# Designing a minibinder against a calcineurin-like phosphoesterase domain

The target is a calcineurin-like phosphoesterase domain-containing protein from a marine sediment metagenome.

Target sequence: MSRVLAIGDLHLRWERLGYFNFCSDICEEYDCDKVVFMGDVVESHGVSFHMRHPDAPGSLKEYEQTKKAVSRWYKRFPKAIVTIGNHDERLIRLAHTVGIPESRLKSFEDDWGTPKWRWKYDHIIDDVYYYHGTGQGGTYPASNAVRKMLMSCVLGHNHSASGIKWYANPKRRIFACDTGCGIDDKAMAFAYGKHNKQRSILSCAVIIDGIPYVEPMPCSRGEKYHDSNFRRED

Starting binder sequence: MTKDLKEFLRLHRKSEKVQEKLRKRMDKLAKVVKENPGNKELKDKADAKVEVLEAKQKVIRAKIDAILARNA

Modelled complex:
């Protein structure tokens, strides 16, 4: 059975400072042999703006900074599944429909320079269903998915959801896992005016031989992954 | 295994196959455009094959989403 690292939403390049190192350390701690990104890897606002308005001041710079951030994560996790969110899918099709230069008519893997990643709607590993979680809401989005799917599920998407709920009958035991995320609420608010009503829960998940664990990120003042220990590349 | 789980797994397998074909057709479209710059006819012909697979995938994904919604 596999040892899976499930990485929450990132919104690159505006991921929470320290989250990269946190995920890398968790990967090593659990000796993970598979990686799944739970969607919304890239921040779509700046990238979709560039695709629509390529000549606008600053639009190319933001797109290139996003590609640089993707490259950093790809180099650390070169073999991964990326579950596609609605934003990721729209970026691929937007590039095709708005007359972007021919050199940009590429698969998601080629466009982001991630040839060993597979960008997919969902994925199943050891009877565990991984998908972004679009359309699941409320306090317990993964629990809603498990009740609907009747199999173990791992979700990203909801930045304020993190945790595990178990379900059992005499023949099987299944779980619902919400991963939490790696976004930076303050950076997103500053860059795009986006304000979340609930604070994001910074965590990732690992599924080790079919057993889920959610790892909270120790990022308070004085802790290892506090953002003062890192700086945003600009 | 429940009837809905069996149908979900069948649709998931279909979705995977369509996605793989779509990826290959997108790669072929990119090759056509690179090798035939300015040839709108060849571009549109290759893109039409991508559009067929995109439409097929949208139908499959809508059915999967419907299963997720009705078993709440």
């Amino acid at each position: 059975m596999s040892r899976v690292l499930a990485i929450g939403d990132l919104h690159l390049r505006w991921e929470r400072l320290g989250y990269f190192n946190f995920c890398s350390d968790i990967c090593e701690e659990y000796d993970c042999d598979k990686v799944v990104f739970m969607g919304d890897v890239v921040e779509s606002h700046g990238v979709s703006f560039h695709m629509r308005h390529p000549d606008a001041p600053g639009s190319l710079k933001e797109y290139e900074q996003t590609k640089k951030a993707v490259s950093r994560w790809y180099k650390r996790f070169p073999k991964a599944i990326v579950t596609i969110g609605n934003h990721d899918e729209r970026l691929i099709r937007l590039a095709h429909t708005v007359g972007i230069p021919e050199s940009r008519l590429k698969s998601f893997e080629d466009d982001w320079g991630t040839p060993k990643w597979r960008w997919k709607y969902d994925h199943i590993i050891d009877d565990v269903y991984y998908y972004h979680g679009t359309g699941q809401g409320g306090t317990y989005p993964a629990s809603n998915a498990v009740r609907k799917m009747l199999m173990s599920c791992v979700l990203g998407h909801n930045h304020s959801a993190s945790g595990i709920k178990w379900y059992a009958n005499p023949k099987r035991r299944i779980f619902a896992c919400d991963t939490g995320c790696g976004i930076d609420d303050k950076a997103m608010a500053f860059a795009y005016g986006k304000h979340n009503k609930q604070r994001s829960i910074l965590s990732c998940a690992v599924i080790i031989d079919g057993i889920p664990y959610v790892e909270p990120m120790p990022c308070s003042r004085g802790e290892k992954y506090h953002d003062s220990n890192f700086r945003r590349e600009d | 295994m429940t009837k809905d789980l069996k149908e979900f797994l069948r649709l998931h397998r279909k979705s995977e196959k369509v996605q793989e074909k779509l990826r290959k057709r997108m790669d072929k479209l990119a090759k056509v455009v690179k090798e035939n710059p300015g040839n709108k006819e060849l571009k549109d012909k290759a893109d039409a094959k991508v559009e067929v697979l995109e439409a097929k995938q949208k139908v499959i994904r809508a059915k999967i989403d419907a299963i997720l919604a009705r078993n709440a």

All structures and binding outcomes described here were computed by models; none was measured in an experiment.

## Round 1: H12E with Q19S

The first round made two substitutions in the binder's first helix, H12E and Q19S, with the starting design as the reference. Predicted binding was sharply reduced, and the reference stayed as it was. In the reference, binder H12 hydrogen-bonded to target D122 and rested against D122 and I124, while binder Q19 made only slight contact with target Y121. The model gave no reliable arrangement for the variant, so its new contacts cannot be described. A likely factor is charge: glutamate would put a negative group beside the negative D122. The effect of Q19S cannot be separated out.

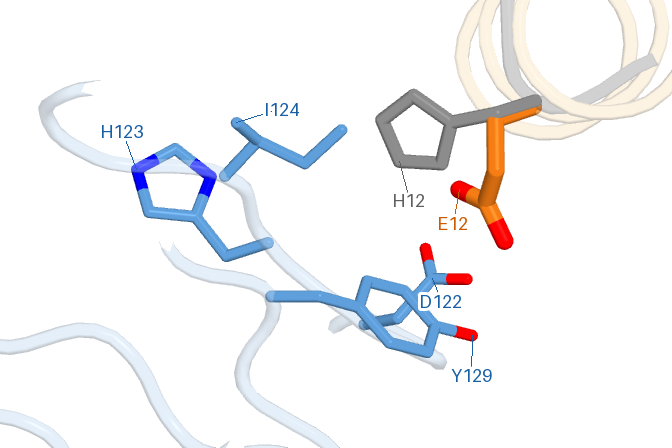
Close-up of H12E, with the variant laid onto the earlier design's pose; the old side chain is gray, the new one orange, and target residues D122, H123, I124 and Y129 are blue. These views use one predicted model apiece and draw its polar contacts as dashes; the description keeps to bonds found in a majority of the models.

## Round 2: F8Y with E54D

This round paired F8Y in the binder's first helix with E54D in its second. The variant is expected to be a weaker binder, so the reference was kept. Binder F8 had been lying against target Y129, M149 and M151, and binder E54 had formed a salt bridge with target R93. The variant's placement on the target could not be predicted with confidence. Tyrosine adds a polar hydroxyl to a side chain that sat among largely nonpolar neighbors, which may have counted against it, although E54D could also have contributed.

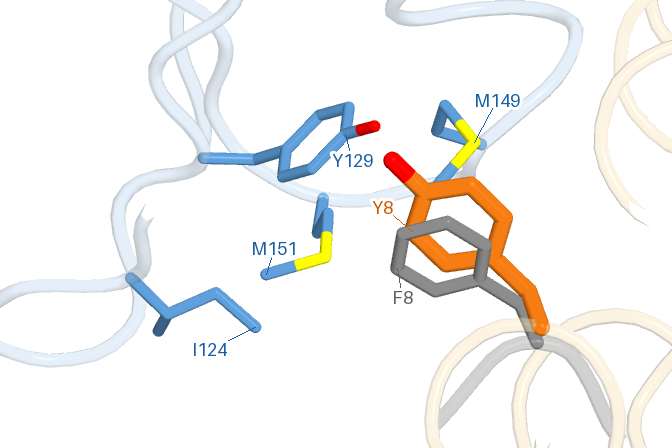
Close-up of F8Y, with the variant laid onto the earlier design's pose, showing target residues I124, Y129, M149 and M151.

## Round 3: K43R with Q57N

Both substitutions here, K43R and Q57N, fell in the binder's second helix. Predicted binding was improved, and the double variant became the new reference. Binder K43 had made no lasting contact with the target, whereas R43 formed a salt bridge with target E102 and lay against it. At the other position, binder Q57 had rested against target Y121, and the shorter N57 only grazed it. The new pairing of opposite charges at E102 probably helped, but the two changes were not tested apart.

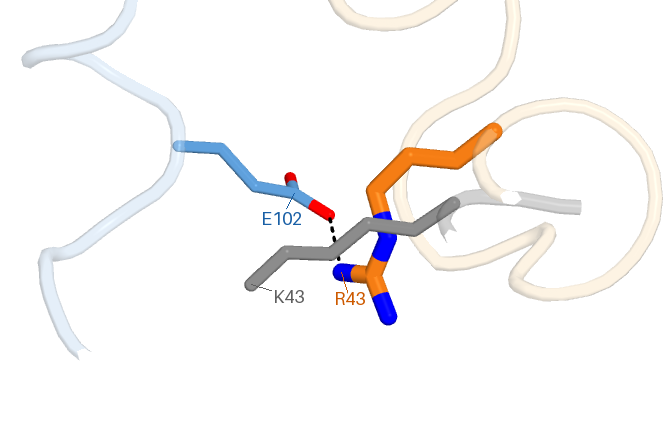
Close-up of K43R, showing target residue E102.

## Round 4: Q19N with R43Y

Next came Q19N in the first helix and R43Y in the second. The combination is predicted to be badly damaging, and the reference did not change. There, binder Q19 lay against target Y121, and binder R43 held its salt bridge with target E102. No trustworthy arrangement emerged for the variant. Tyrosine carries no positive charge to pair with E102, which plausibly explains part of the loss. Asparagine at position 19 is also shorter than glutamine, and its share is unknown.

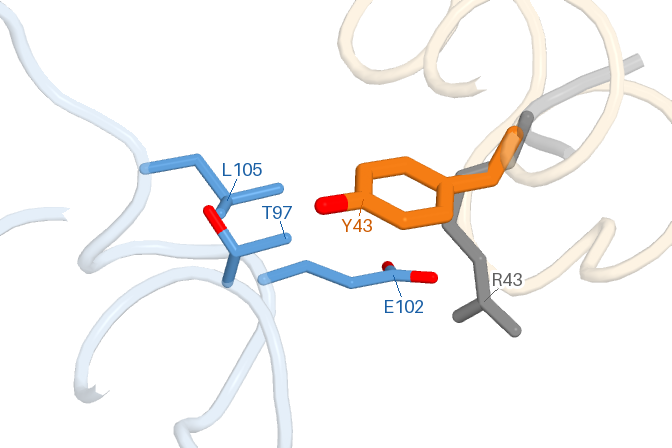
Close-up of R43Y, with the variant laid onto the earlier design's pose, showing target residues T97, E102 and L105.

## Round 5: L9K with Q19G

L9K and Q19G were introduced together, both in the binder's first helix. Predicted binding was again sharply reduced, leaving the reference in place. Binder L9 had made slight contact with target I124 and M151, and binder Q19 had rested against target Y121. The model was not confident about how this variant would sit. Glycine has no side chain to offer Y121, so losing that contact is one probable cause; the lysine may have added to the harm.

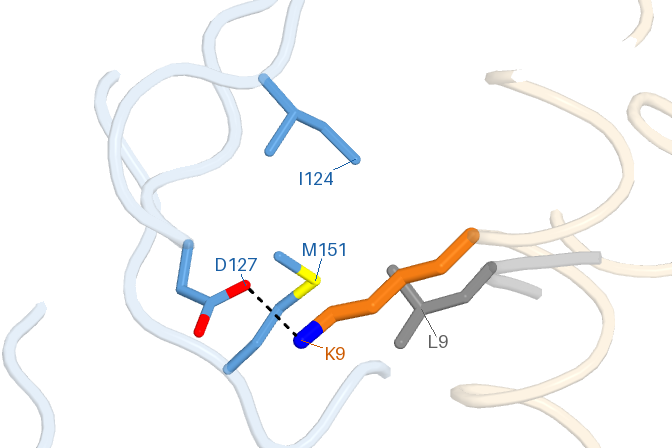
Close-up of L9K, showing target residues I124, D127 and M151.

## Round 6: L9V with E16I

This round also changed the first helix, combining L9V with E16I. It is expected to give a much weaker binder, and the reference was retained. Binder E16 had formed a salt bridge with target K120, while L9 had only brushed target I124 and M151. The variant's contacts could not be assigned reliably. Isoleucine is uncharged and cannot pair with K120, which likely mattered, though the smaller valine at position 9 was changed at the same time.

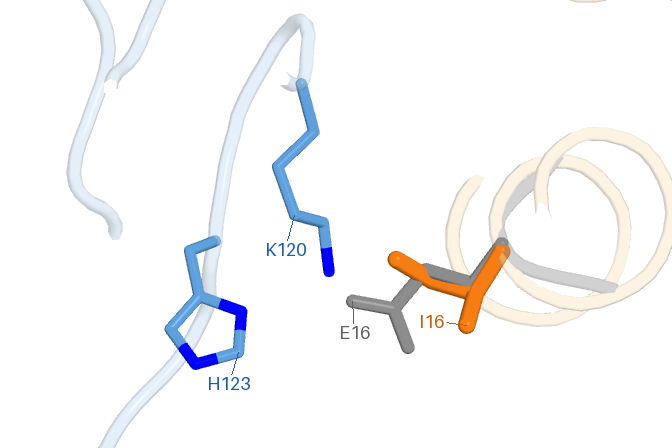
Close-up of E16I, with the variant laid onto the earlier design's pose, showing target residues K120 and H123.

## Round 7: E16D with L68F

E16D in the first helix was joined by L68F near the end of the second. Predicted binding was improved, and this variant was carried forward as the reference. Binder D16 kept the salt bridge with target K120, although it also sat near the like-charged D122. Binder L68 had touched target Y131 and M149, and its backbone had hydrogen-bonded to K148. F68 gave up that hydrogen bond but lay against Y131, A145, K148 and M149, and the neighboring binder N71 now rested against K148. The larger aromatic side chain probably covers this patch better, though E16D may share the credit.

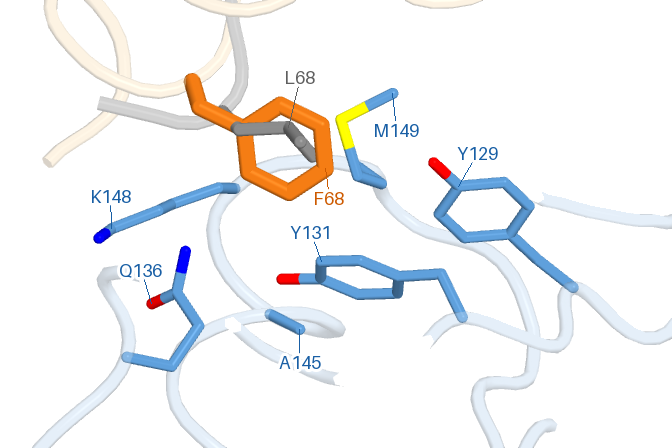
Close-up of L68F, showing target residues Y129, Y131, Q136, A145, K148 and M149.

## Round 8: R43Y with D47E

Two second-helix positions were changed, R43Y and D47E. The pair is predicted to be damaging, so the reference stood. Binder R43 had formed a salt bridge with target E102 and lain against L105; Y43 kept the L105 contact but lost the salt bridge. Binder D47 had grazed target R93 and L105, while E47 grazed H96 instead. The lost charge pairing at E102 is the likeliest reason, with D47E a possible contributor.

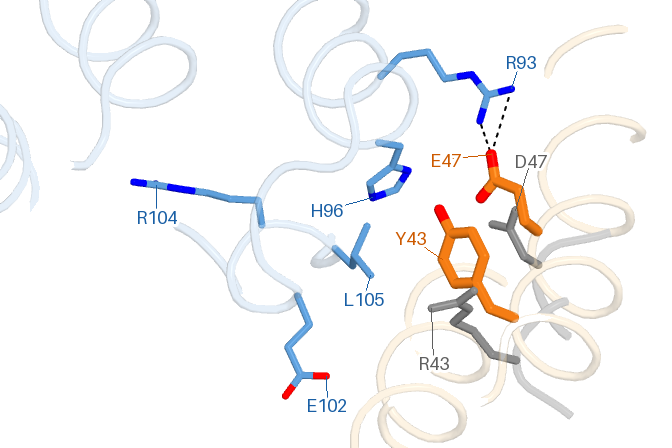
Close-up of R43Y and D47E, showing target residues R93, H96, E102, R104 and L105.

## Round 9: D47L

A single substitution was made here, D47L in the second helix. It is predicted to be advantageous, and it became part of the new reference. Binder D47 had made only slight contact with target R93 and L105, whereas L47 sat firmly against target H96. Elsewhere, binder D27 gained a hydrogen bond to target S107, A30 came to rest on K106, and R43 lay against E102 once more; binder E54 lost its salt bridge with R93. Leucine's larger nonpolar surface probably suits H96 better than a short acid does. With no partner change, the gain belongs to D47L.

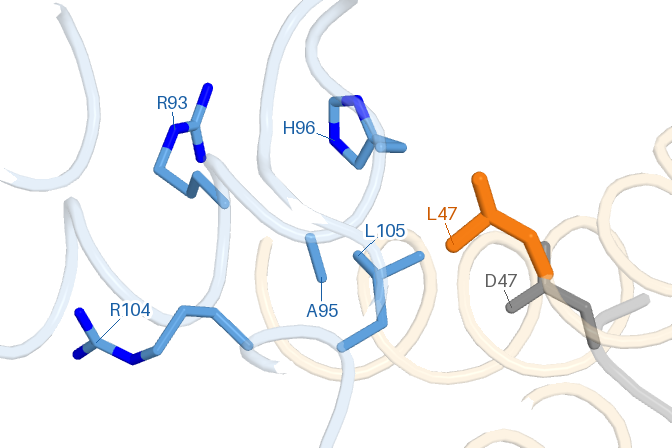
Close-up of D47L, showing target residues R93, A95, H96, R104 and L105.

## Round 10: E20D with E51R

E20D in the first helix was tested alongside E51R in the second. Predicted binding was essentially unchanged, and the reference was not replaced. Binder D20 formed a salt bridge with target K120, and the side chain of R51 hydrogen-bonded to the backbone of target H96; the original residues had made only slight contacts. Binder R23 also gained a salt bridge with target E109 and a hydrogen bond to the backbone of P115. Binder Q19, however, lost its contact with target Y121, which may have offset these gains.

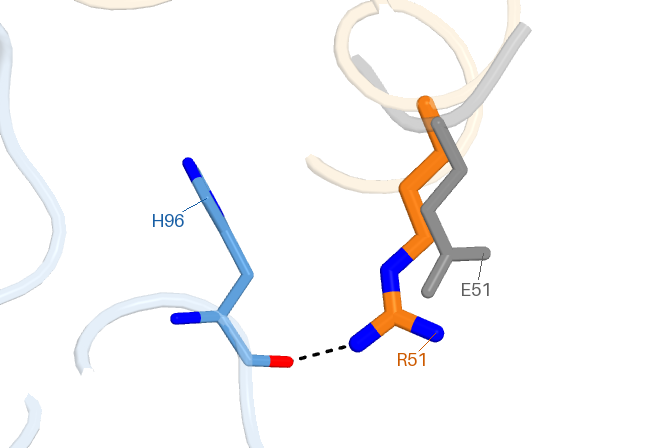
Close-up of E51R, showing target residue H96.

## Round 11: K58R with F68L

In the second helix, K58R was combined with F68L, which restored the starting residue at position 68. Predicted binding was reduced, and the reference was kept. Binder F68 had rested against target A145, K148 and M149; L68 no longer reached A145, and neighboring binder I67 lost its contact with M149. Binder R58 came near the like-charged target R93. The smaller side chain at position 68 probably covers less of the target, but the effect of K58R was not isolated.

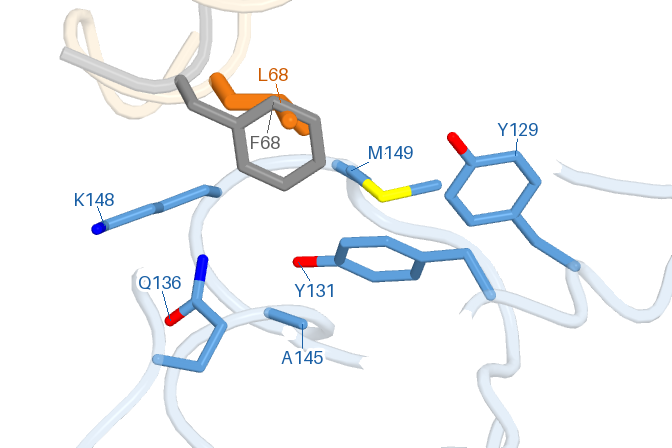
Close-up of F68L, showing target residues Y129, Y131, Q136, A145, K148 and M149.

## Round 12: D16N with E54F

The pair tried here was D16N in the first helix and E54F in the second. Together they are predicted to be tolerated, with no real gain or loss, and the reference remained. Binder N16 replaced the salt bridge to target K120 with a hydrogen bond, and F54 lay against target I92, which E54 had only grazed. Removing the charge at position 16 ends both the attraction to K120 and the repulsion from D122, so the two effects may roughly cancel.

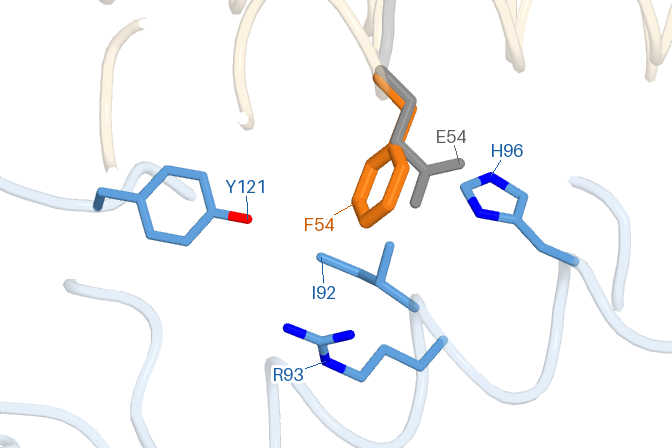
Close-up of E54F, showing target residues I92, R93, H96 and Y121.

## Round 13: E54S

E54S, in the second helix, was tested alone. Predicted binding was about the same, and the reference was left unaltered. Binder S54 hydrogen-bonded to target D88, where E54 had only touched I92 lightly. Binder L22 also reached D88, E51 rested against I92, and K58 formed a salt bridge with target E89. The contacts do not explain why these additions brought no predicted gain.

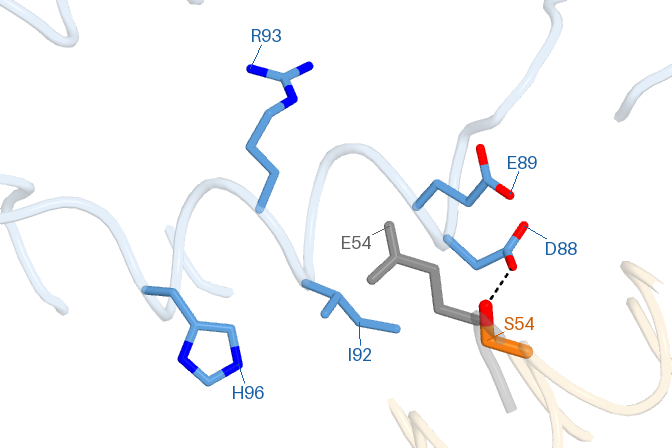
Close-up of E54S, showing target residues D88, E89, I92, R93 and H96.

## Round 14: L9K with A72P

L9K returned in the first helix, now with A72P at the binder's C-terminal end. The variant is expected to be a weaker binder, and the reference was kept. Binder K9 formed a salt bridge with target D127 and lay against M151, while L9 had made only slight contact with I124. Position 72 grazed target K148 before and after. These contacts look favorable on paper and do not account for the loss.

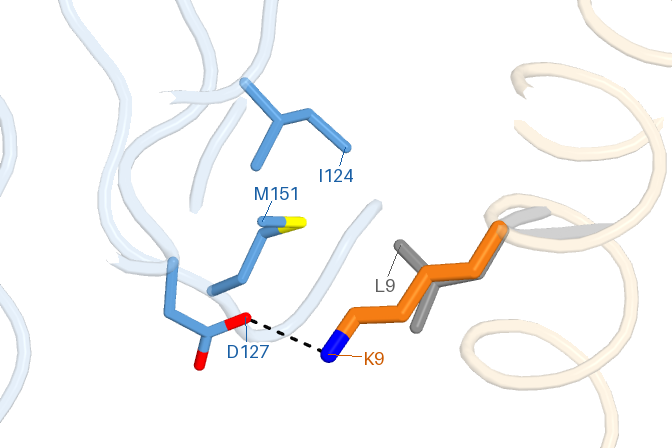
Close-up of L9K, showing target residues I124, D127 and M151.

## Round 15: Q19R with E51A

This round put Q19R in the first helix and E51A in the second. Predicted binding was sharply reduced, and the reference did not move. The side chain of binder Q19 had hydrogen-bonded to the backbone of target Y121 and rested against that residue. R19 instead formed a salt bridge with target E89, hydrogen-bonded to the backbone of W119 and lay against K120. Binder H12, D27 and L29 lost contacts with target D122, S107 and L105, respectively, and A51 lost a slight contact with H96. Crowding a positive arginine against the positive K120 may be part of the cost.

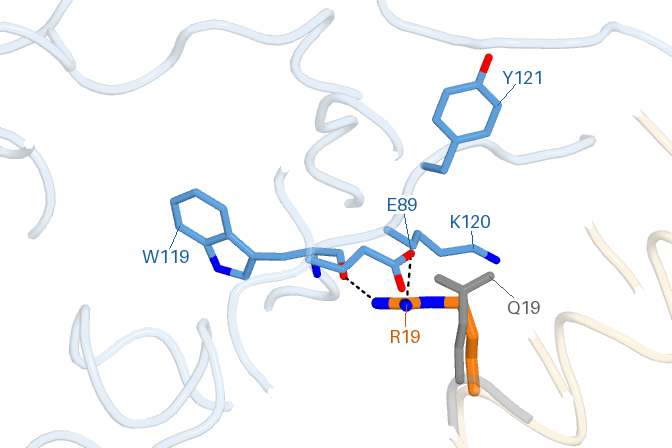
Close-up of Q19R, showing target residues E89, W119, K120 and Y121.

## Round 16: R23W with E54L

R23W in the first helix was combined with E54L in the second. The result is predicted to be strongly damaging, and the reference held. Binder R23 had rested against target E109 and R118; W23 kept only R118, while L54 lay against target L91. The whole binder shifted on the target, costing H12 its packing against D122 and Q19 its contacts with Y121. Tryptophan's bulk may have been hard to fit without that shift, though E54L could also have played a part.

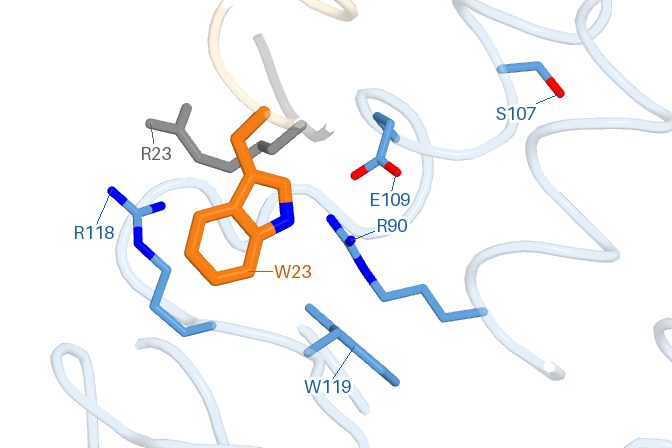
Close-up of R23W, showing target residues R90, S107, E109, R118 and W119.

## The overall best design

The best design was the round 9 variant, which carries E16D, K43R, D47L, Q57N and L68F. It is predicted to bind far more strongly than the starting design.

Best binder sequence: MTKDLKEFLRLHRKSDKVQEKLRKRMDKLAKVVKENPGNKELRDKALAKVEVLEAKNKVIRAKIDAIFARNA

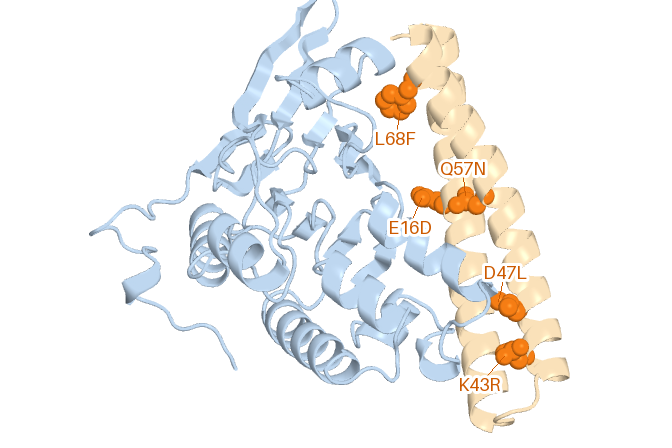
The whole final complex, with the target in pale blue, the binder in pale orange, and the side chains that differ from the start as orange spheres.

## What this target wants from a binder

The predictions favor two helices that match a mixed surface, with nonpolar side chains over its greasy patches and charges opposite its own. The clearest lesson is at binder position 47, where leucine against target H96 improved predicted binding on its own.

At position 68, the evidence favors phenylalanine against A145, K148 and M149: gaining it accompanied an improvement and losing it a decline, each time with a partner change. Position 43 seems to want arginine for target E102, since both rounds with tyrosine there did worse. Position 16 suits a side chain that can pair with K120. Aspartate served well, asparagine was tolerated, and isoleucine appeared in a sharply worse variant.

Some positions are best left alone. Every replacement of Q19, whether smaller or charged, came in a much weaker predicted binder, and every replacement of L9 came in a weaker one, though always alongside another change. With similar doubt, the predictions favor keeping F8 nonpolar near Y129, M149 and M151, avoiding an acid at position 12 beside D122, and avoiding tryptophan at position 23. Position 54 is more forgiving: serine alone made no real difference.

New contacts are not enough by themselves. Several variants gained salt bridges or hydrogen bonds without any predicted benefit, so a substitution should also preserve the contacts around it.